Reshaping a nanobody against a DUF1330 domain-containing protein

The surface covered by this nanobody lay where a helix runs alongside beta strands in a DUF1330 domain-containing protein from the Terrabacteria group. The helix presented small residues, a proline and lysines, while the strands offered aliphatic side chains, exposed backbone and a few charges. All structures and binding outcomes here came from computer prediction, and none was measured in an experiment.

Target sequence: MTIYALNLFDIADRDEYLAYSKRSPAEVGKHGGRVVALGQFNDSITGDIEPRKVLILVEWDSREAFDSYRDDPELADLHAHRENGSSSYIWHLFDRLDDLRPLLKIQ

Starting nanobody: EVQLVESGGGLVKPGGSLRLSCAASGPPLSDFLMAWFRQAPGKEREFVSAILRGGSTEYADSVKGRFTISRDNAKNSLYLQMNSLRAEDTAVYYCAASHVDVLSDWENYYNYWGQGTLVTVSS

Backbone model:
């Protein structure tokens, strides 16, 4: 089942995050993912948490695809670049919906 | 792994037209952000045009209005129609594909590249 992985974070070390970004699109793709949105923080309209400056939304073919990317021992150095290059990292998973009917309990 | 092969380059006079093709093998090109880049002699590779999976397009300012990107999912091919060609369009043209599906002119985001096809615009 297709999922979205929400990534909200700050860039803490520019060179480390660049090293991650040079390899990560290909490795994400090999594991059945694709980046579908990129954003730079604009403003907070409402909310109780400190805003992060970067938005990346990744669509994964399945939860298993996401787990395989996260847990691949061949990517340990790549994941280290992500961790060293970023801070205040939020990484949440969502099931993809066609519309909001399941959440609004409409049949 | 997608493999990309460009064709359709050649010699053309200023004001002429060419149509470049990029044949894809492996996963369907409809699964990717597809783009054309070019590299003139002695210069860095530069963005020409891109098309998202959903069909939205982007063009470099220098080619806007003269070049048209398109794809044919049935033939698994990407095209670049180049009209009103100028001497400054002389370059090796590359087809590229990305798992990033946001319009981008940053070559760092493109994971797969063809070997290129030469376009020469000369009297």
């Amino acid at each position: 089942m297709t999922i979205y992985a929400l990534n909200l974070f700050d860039i803490a070390d520019r060179d480390e995050y660049l090293a991650y970004s040079k390899r990560s699109p290909a490795e994400v793709g090999k594991h059945g993912g694709r980046v579908v949105a990129l954003g730079q923080f604009n403003d907070s309209i409402t909310g109780d948490i400190e805003p992060r400056k970067v938005l990346i939304l990744v669509e994964w073919d399945s939860r298993e695809a996401f787990d395989s990317y996260r847990d691949d021992p061949e990517l340990a150095d790549l994941h280290a670049h992500r961790e060293n290059g970023s801070s205040s990292y939020i990484w949440h998973l969502f099931d993809r919906l066609d519309d909001l009917r399941p959440l609004l309990k409409i049949q | 792994e997608v493999q990309l092969v460009e064709s359709g380059g050649g010699l053309v006079k200023p004001g002429g037209s060419l149509r470049l093709s990029c044949a894809a093998s492996g996963p369907p090109l409809s699964d990717f952000l597809m783009a054309w880049f070019r590299q003139a002699p002695g210069k860095e590779r530069e963005f020409v045009s891109a098309i998202l999976r959903g069909g939205s397009t982007e063009y470099a300012d220098s080619v806007k209005g003269r070049f048209t990107i398109s794809r044919d999912n049935a033939k698994n091919s990407l095209y670049l129609q180049m009209n009103s060609l100028r001497a400054e369009d002389t370059a090796v043209y590359y087809c590229a594909a990305s798992h990033v599906d946001v319009l981008s002119d940053w070559e760092n985001y493109y994971n797969y590249w063809g070997q290129g096809t030469l376009v020469t615009v000369s009297s």

Residues are numbered sequentially along each chain, without an antibody numbering scheme. At the start, the binder reached the target mainly through its third binding loop, CDR3, from His99 to Asn111, with Arg53 of CDR2 near the target's Arg34. Each variant was made from the best design so far, called the baseline, and compared with it.

1. With Asn108Tyr and Asn111Val, both in CDR3, the binder was predicted to form a tighter complex than the starting design. Asn108 had rested against the target's Lys22 and hydrogen-bonded to the backbone of Ser21. Tyr108 kept the lysine contact and moved its hydrogen bond to Lys22, while Val111 met the target's Pro25 and Ala26 as the asparagine had. Nearby, binder Trp106 gained contact with target Ser21, and binder Tyr109 with target Pro25. A ring can lie along a lysine's carbon chain, and valine suits a nonpolar patch, so either mutation may have helped. Both were carried forward.

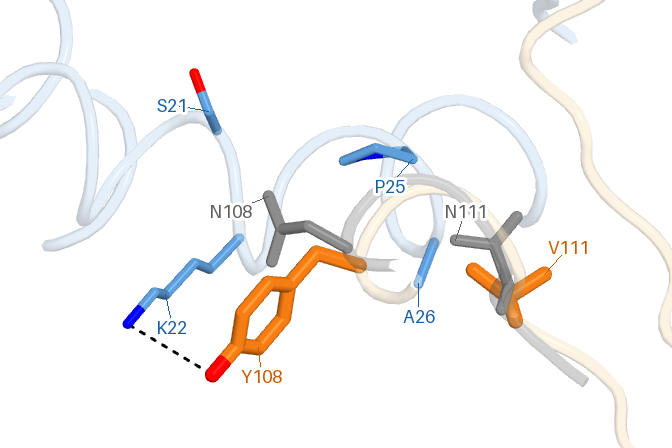
Asn108Tyr and Asn111Val beside target Ser21, Lys22, Pro25 and Ala26, with old side chains in gray, new ones in orange and target residues in blue. The close-ups each come from a single predicted structure, whose polar contacts are dashed; some don't hold up in repeat predictions, and the text doesn't count them.

2. According to the model, binding moved downward after Val102Phe and Val111Asn. Val102 of CDR3 had sat against the target's Ala37 and Leu38, whereas the phenylalanine met Val35 and Leu38. Asn111 kept target Ala26 but lost Pro25. The target's Val35 also lost its backbone hydrogen bond with binder His99 and its contact with binder Val100. The larger ring may have nudged the loop off the strand, though its effect could not be separated from that of Asn111. The baseline stayed.

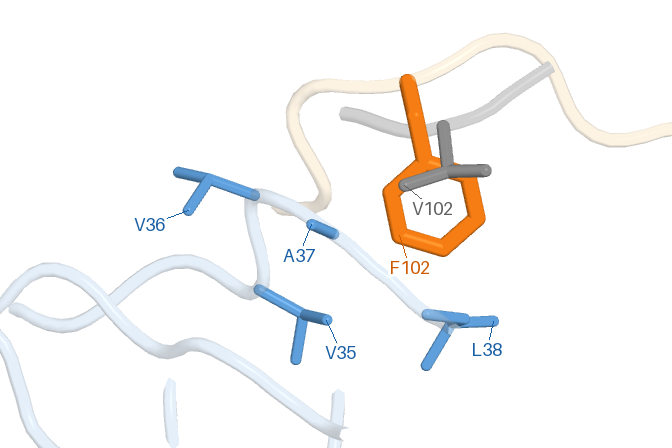
Val102Phe beside target Val35, Val36, Ala37 and Leu38.

3. Judged against the baseline, Arg53Lys and Val102Glu conferred greatly diminished predicted binding. In the baseline, Arg53 formed a salt bridge with the target's Glu59 despite lying near the like charge of Arg34, and Val102 touched target Ala37 and Leu38. The model could not place this variant reliably, so its new contacts were unknown. Setting a carboxylate against nonpolar residues was a plausible cost, and the lysine may also have mattered. Neither was kept.

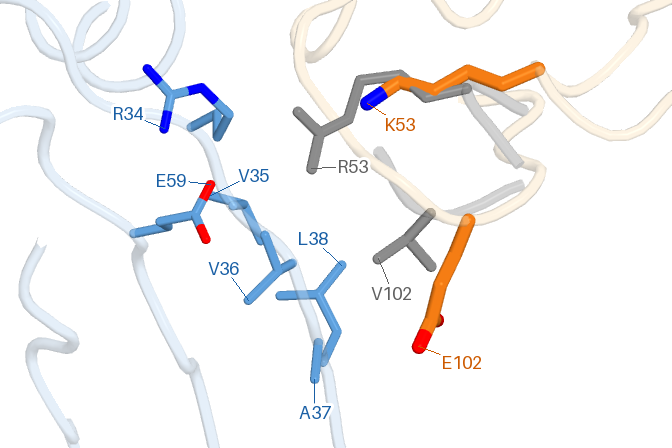
Val102Glu and Arg53Lys with the target's Arg34 to Leu38 and Glu59.

4. His99Tyr, the prediction indicated, probably left the binder holding the target more tightly. His99 had touched the target's Gly29 and made a backbone hydrogen bond with Val35. Tyr99 gave up that bond but lay across both Gly29 and Lys30 of the helix. Binder Val102 gained target Val36, while binder Val111 lost target Pro25. Glycine leaves room for a flat ring to approach, and the longer tyrosine may have profited from reaching the lysine beyond it. This variant became the baseline.

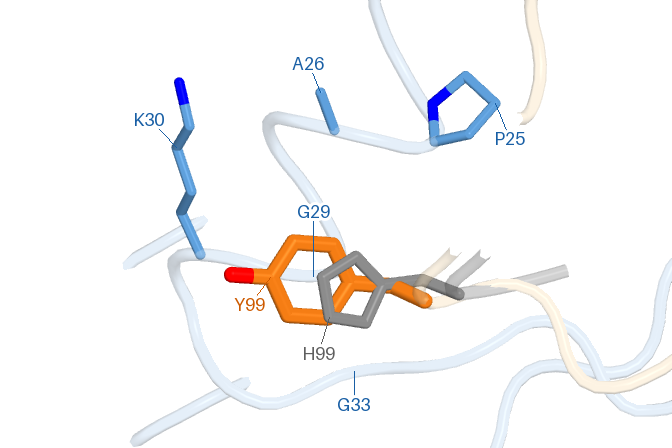
His99Tyr among target Pro25, Ala26, Gly29, Lys30 and Gly33.

5. Computed affinity following Val102Phe and Val111Asn, now with the Tyr99 baseline as reference, decreased sharply. Phe102 exchanged the valine's contacts with target Val36 and Ala37 for Val35, keeping Leu38. Asn111 touched target Ala26 just as Val111 had. Farther away, binder Tyr99 lost target Lys30 and binder Trp106 lost target Ser21, suggesting that the pair disturbed how the whole loop sat. The mutations were dropped.

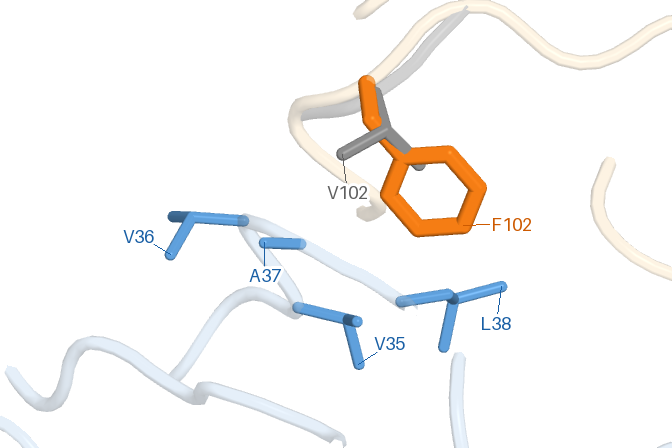
Val102Phe along the target strand from Val35 to Leu38.

6. The complex bearing Tyr99His and Tyr108Asn was expected to be much looser than the baseline's. His99 reached target Gly29 but not Lys30. Asn108 stayed against target Lys22 and recovered its hydrogen bond to the Ser21 backbone, yet binder Trp106 lost Ser21 and binder Tyr109 lost target Pro25. Those same contacts had appeared in variant 1, which hinted that Tyr108 helped position its aromatic neighbours. The baseline was unchanged.

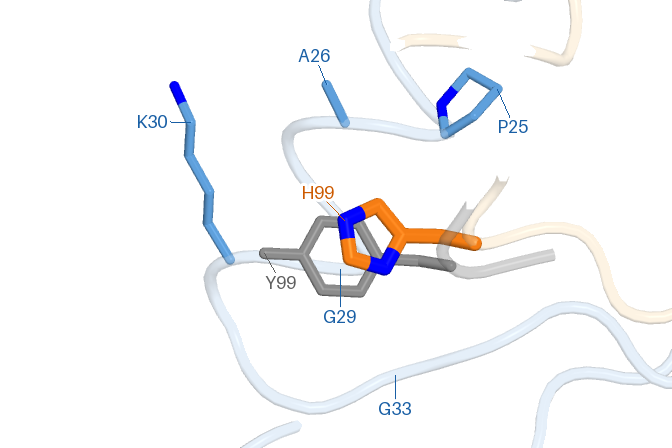
Tyr99His near target Gly29 and Lys30, with Pro25, Ala26 and Gly33 also drawn.

7. Per the model, binding after Arg53Trp and Tyr108Asp moved far downward. Trp53 replaced a charge repulsion with a packing contact at target Arg34, and Asp108 kept contact with target Lys22 while adding a salt bridge to it. Binder Tyr99 lost target Lys30 and gained Ala26. These mostly agreeable contacts did not explain so large a fall. One possibility was that a salt bridge, competing with water, repaid little of what the aromatic ring had supplied. Neither mutation went forward.

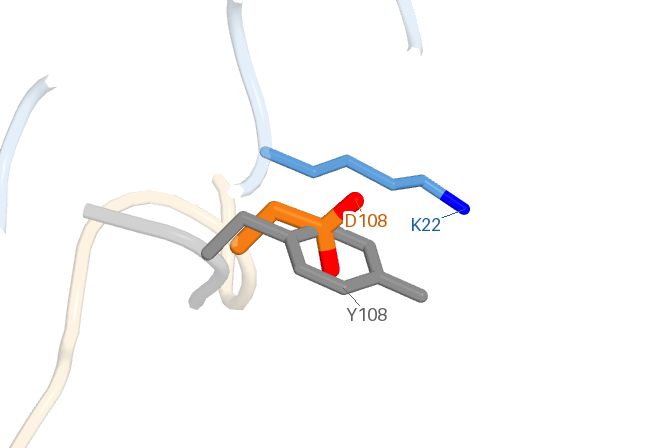
Tyr108Asp next to the target's Lys22.

8. Set against the baseline, Val102Phe with Tyr108Asp gave much poorer modelled binding. Val102 had covered the target's Val36, Ala37 and Leu38, and Tyr108 had leaned on its Lys22, so the pair altered the hold on strand and helix at once. No dependable arrangement of the complex emerged. Each mutation had already appeared in an unfavourable pair, but neither had been tested alone, and the baseline stood.

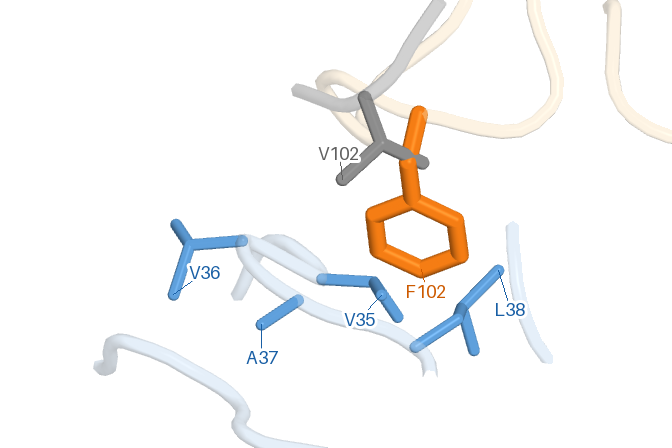
Val102Phe by target Val35 to Leu38, with the variant laid onto the earlier design's pose.

9. Tyr99Val probably left the binder less tightly bound, by the model's estimate. Val99 kept target Gly29, lost Lys30, added Pro25 and Arg34, and restored the backbone hydrogen bond with Val35. Binder Arg53 regained its salt bridge to target Glu59 and binder Val111 regained target Pro25, while binder Val102 lost target Val36. The added contacts did not account for the decline. A ring lying on the helix may simply have been worth more, and Tyr99 was retained.

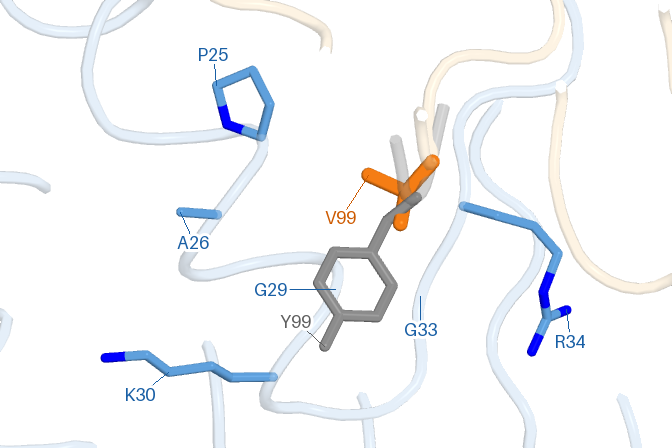
Tyr99Val with target Pro25, Ala26, Gly29, Lys30, Gly33 and Arg34.

10. Following Tyr99Leu and Val100Tyr, predicted affinity decreased steeply from the baseline. Leu99 touched target Gly29 without reaching Lys30. Tyr100 met the target's Pro25 and Val35, as Val100 had, and binder Val111 regained Pro25. Because position 100 sat between a helix residue and a strand residue, a tyrosine may have been too bulky there, although losing the ring at 99 could also have been responsible. The pair was set aside.

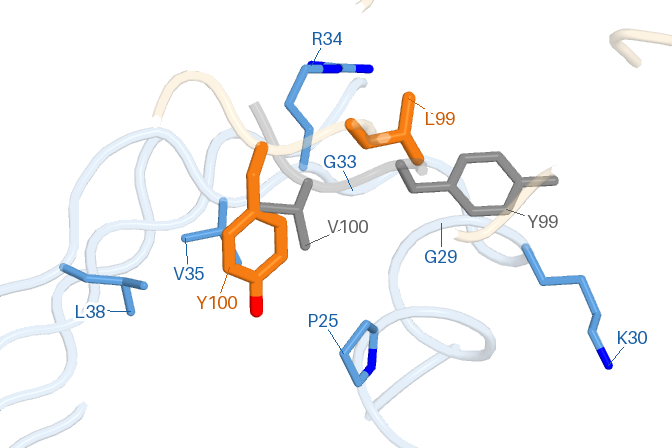
Tyr99Leu and Val100Tyr among target residues including Pro25, Gly29, Lys30 and Val35.

11. With Val102Trp and Tyr109Glu, the modelled complex was likely far looser than with the baseline. Val102 had fitted against target Val36, Ala37 and Leu38, while Tyr109, also in CDR3, had spanned Pro25 on the target's helix and Leu38 on its strand. The variant's placement was too uncertain to read contacts from. Crowding at 102 and a charge on the nonpolar surface at 109 were both reasonable suspects. Neither mutation was adopted.

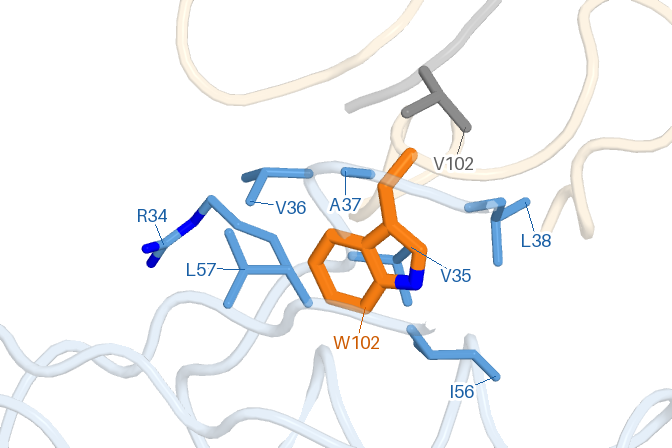
Val102Trp near target Arg34 to Leu38, Ile56 and Leu57, with the variant superimposed on the earlier design's pose.

12. In the model, binding after Tyr99His and Tyr108Lys dropped a long way. The tyrosines had both rested on the target's helix, Tyr99 on Gly29 and Lys30 and Tyr108 on Lys22. The prediction did not settle on a trustworthy binding position for the variant. Lys108 would have brought a positive charge close to target Lys22, so repulsion may have compounded the loss of packing. The baseline remained.

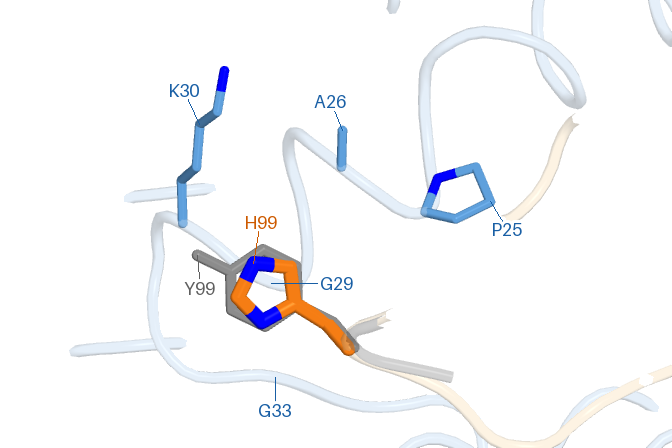
Tyr99His by target Pro25, Ala26, Gly29, Lys30 and Gly33, with the variant overlaid on the earlier design's pose.

13. Compared with the baseline, Tyr99Leu and Val102Tyr conferred far weaker predicted binding. The pair removed the ring that lay on target Gly29 and Lys30 and introduced one where valine had met target Val36, Ala37 and Leu38. New contacts could not be assigned with confidence. The result agreed with the other pairs carrying an aromatic residue at 102, without isolating that change, and nothing was carried forward.

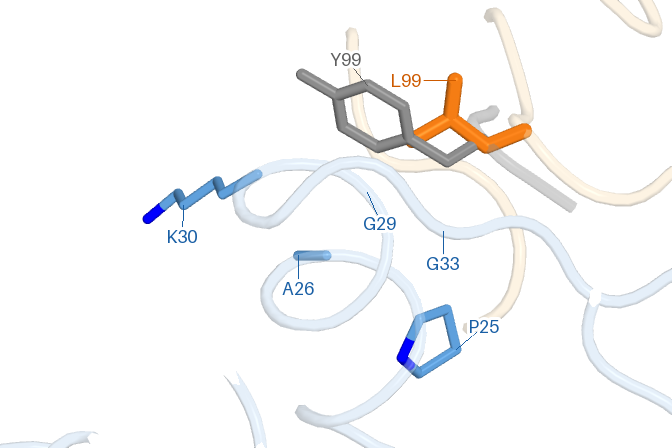
Tyr99Leu with target Pro25, Ala26, Gly29, Lys30 and Gly33.

14. Asp31Arg, in CDR1, was predicted to leave the binder holding the target about as tightly as before. Neither the aspartate nor the arginine made lasting contact with the target. Even a charge reversal seemed to matter little at this position outside the interface, and the baseline kept Asp31.

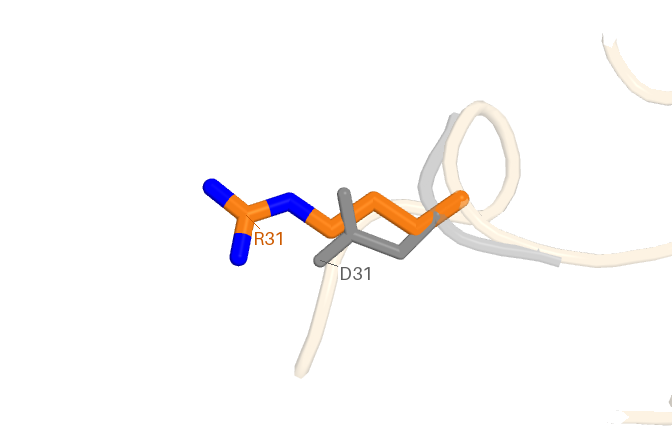
Asp31Arg on the binder, with no target residue close enough to be drawn.

15. Expected affinity following Tyr108Thr and Tyr109Arg decreased greatly relative to the baseline. Tyr108 had lain against target Lys22, and Tyr109 against target Pro25 and Leu38. The model found no convincing way to seat the variant. Threonine offers much less surface than tyrosine, and arginine would have put a charge by nonpolar residues, so both may have contributed. The tyrosines stayed.

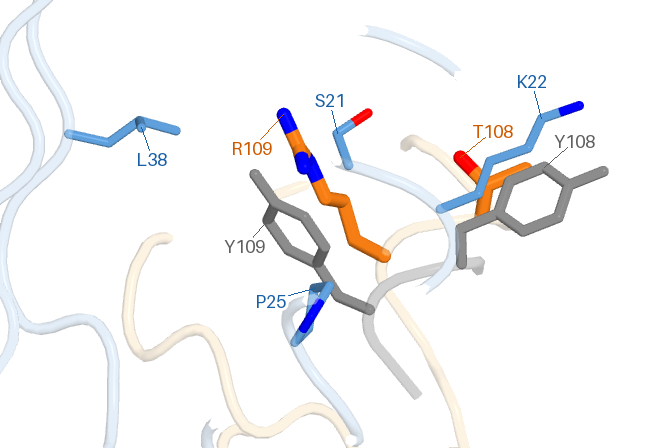
Tyr109Arg and Tyr108Thr beside target Ser21, Lys22, Pro25 and Leu38.

16. The binder bearing Leu52Thr and Tyr99His was predicted to form a tighter complex than the baseline. Position 52, in CDR2, had no persistent target contact as either leucine or threonine. His99 kept target Gly29, gave up Lys30 and restored the backbone hydrogen bond with Val35. Binder Val111 regained target Pro25, and binder Val102 lost target Val36. These shifts reversed those of variant 4, where tyrosine had outperformed histidine, so they did not explain the gain. Thr52 may have acted indirectly, perhaps by changing how the loops sat alongside His99, but it was never tested alone. Both mutations were kept.

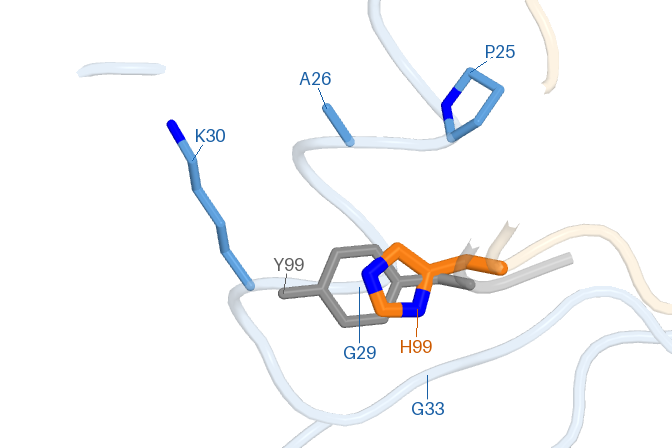
Tyr99His against the target's Gly29 and Lys30, with Pro25, Ala26 and Gly33 nearby.

Variant 16 was the best design overall. It differed from the start by Leu52Thr, Asn108Tyr and Asn111Val, with position 99 back at its original histidine. Its predicted binding was far better than the starting design's, and its interface was modelled with confidence.

Final nanobody: EVQLVESGGGLVKPGGSLRLSCAASGPPLSDFLMAWFRQAPGKEREFVSAITRGGSTEYADSVKGRFTISRDNAKNSLYLQMNSLRAEDTAVYYCAASHVDVLSDWEYYYVYWGQGTLVTVSS

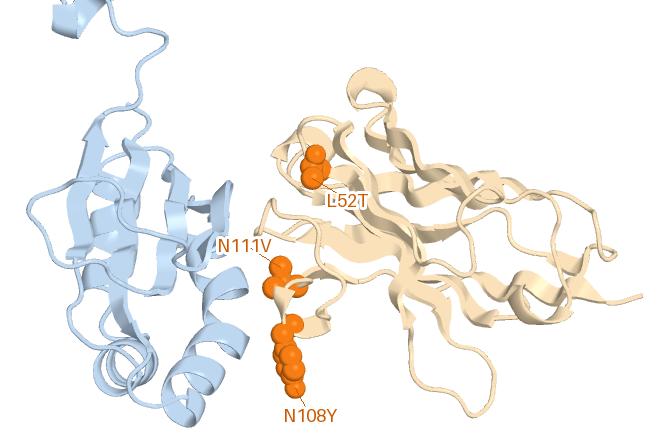
The whole final complex, with the target in pale blue, the binder in pale orange and the side chains that differ from the start as orange spheres.

Against this target, the predictions favoured a CDR3 that covered helix and strand together. On the helix, they favoured aromatic and nonpolar binder residues: Trp106 on the target's Leu18 and Ser21, Tyr108 along its Lys22, Tyr109 bridging its Pro25 and Leu38, and Val111 on its Pro25 and Ala26. Toward the strand, they favoured compact valines at binder positions 100 and 102, with the backbones of His99 and Asp101 hydrogen-bonded to target Val35. Binder position 99 did best with a ring over target Gly29: tyrosine when Leu52 was present, and histidine together with Thr52 in the best design. Outside CDR3, binder Arg53 paired with target Glu59.

The predictions disfavoured variants with bulky rings at binder position 100 or 102, charges at 102, 108 or 109, small polar residues at 108, or aliphatic residues at 99. Apart from valine at 99, these warnings all came from paired mutations, so they apply most firmly to the combinations tried. The pattern the model favoured was flat rings against the helix and small nonpolar side chains against the strand.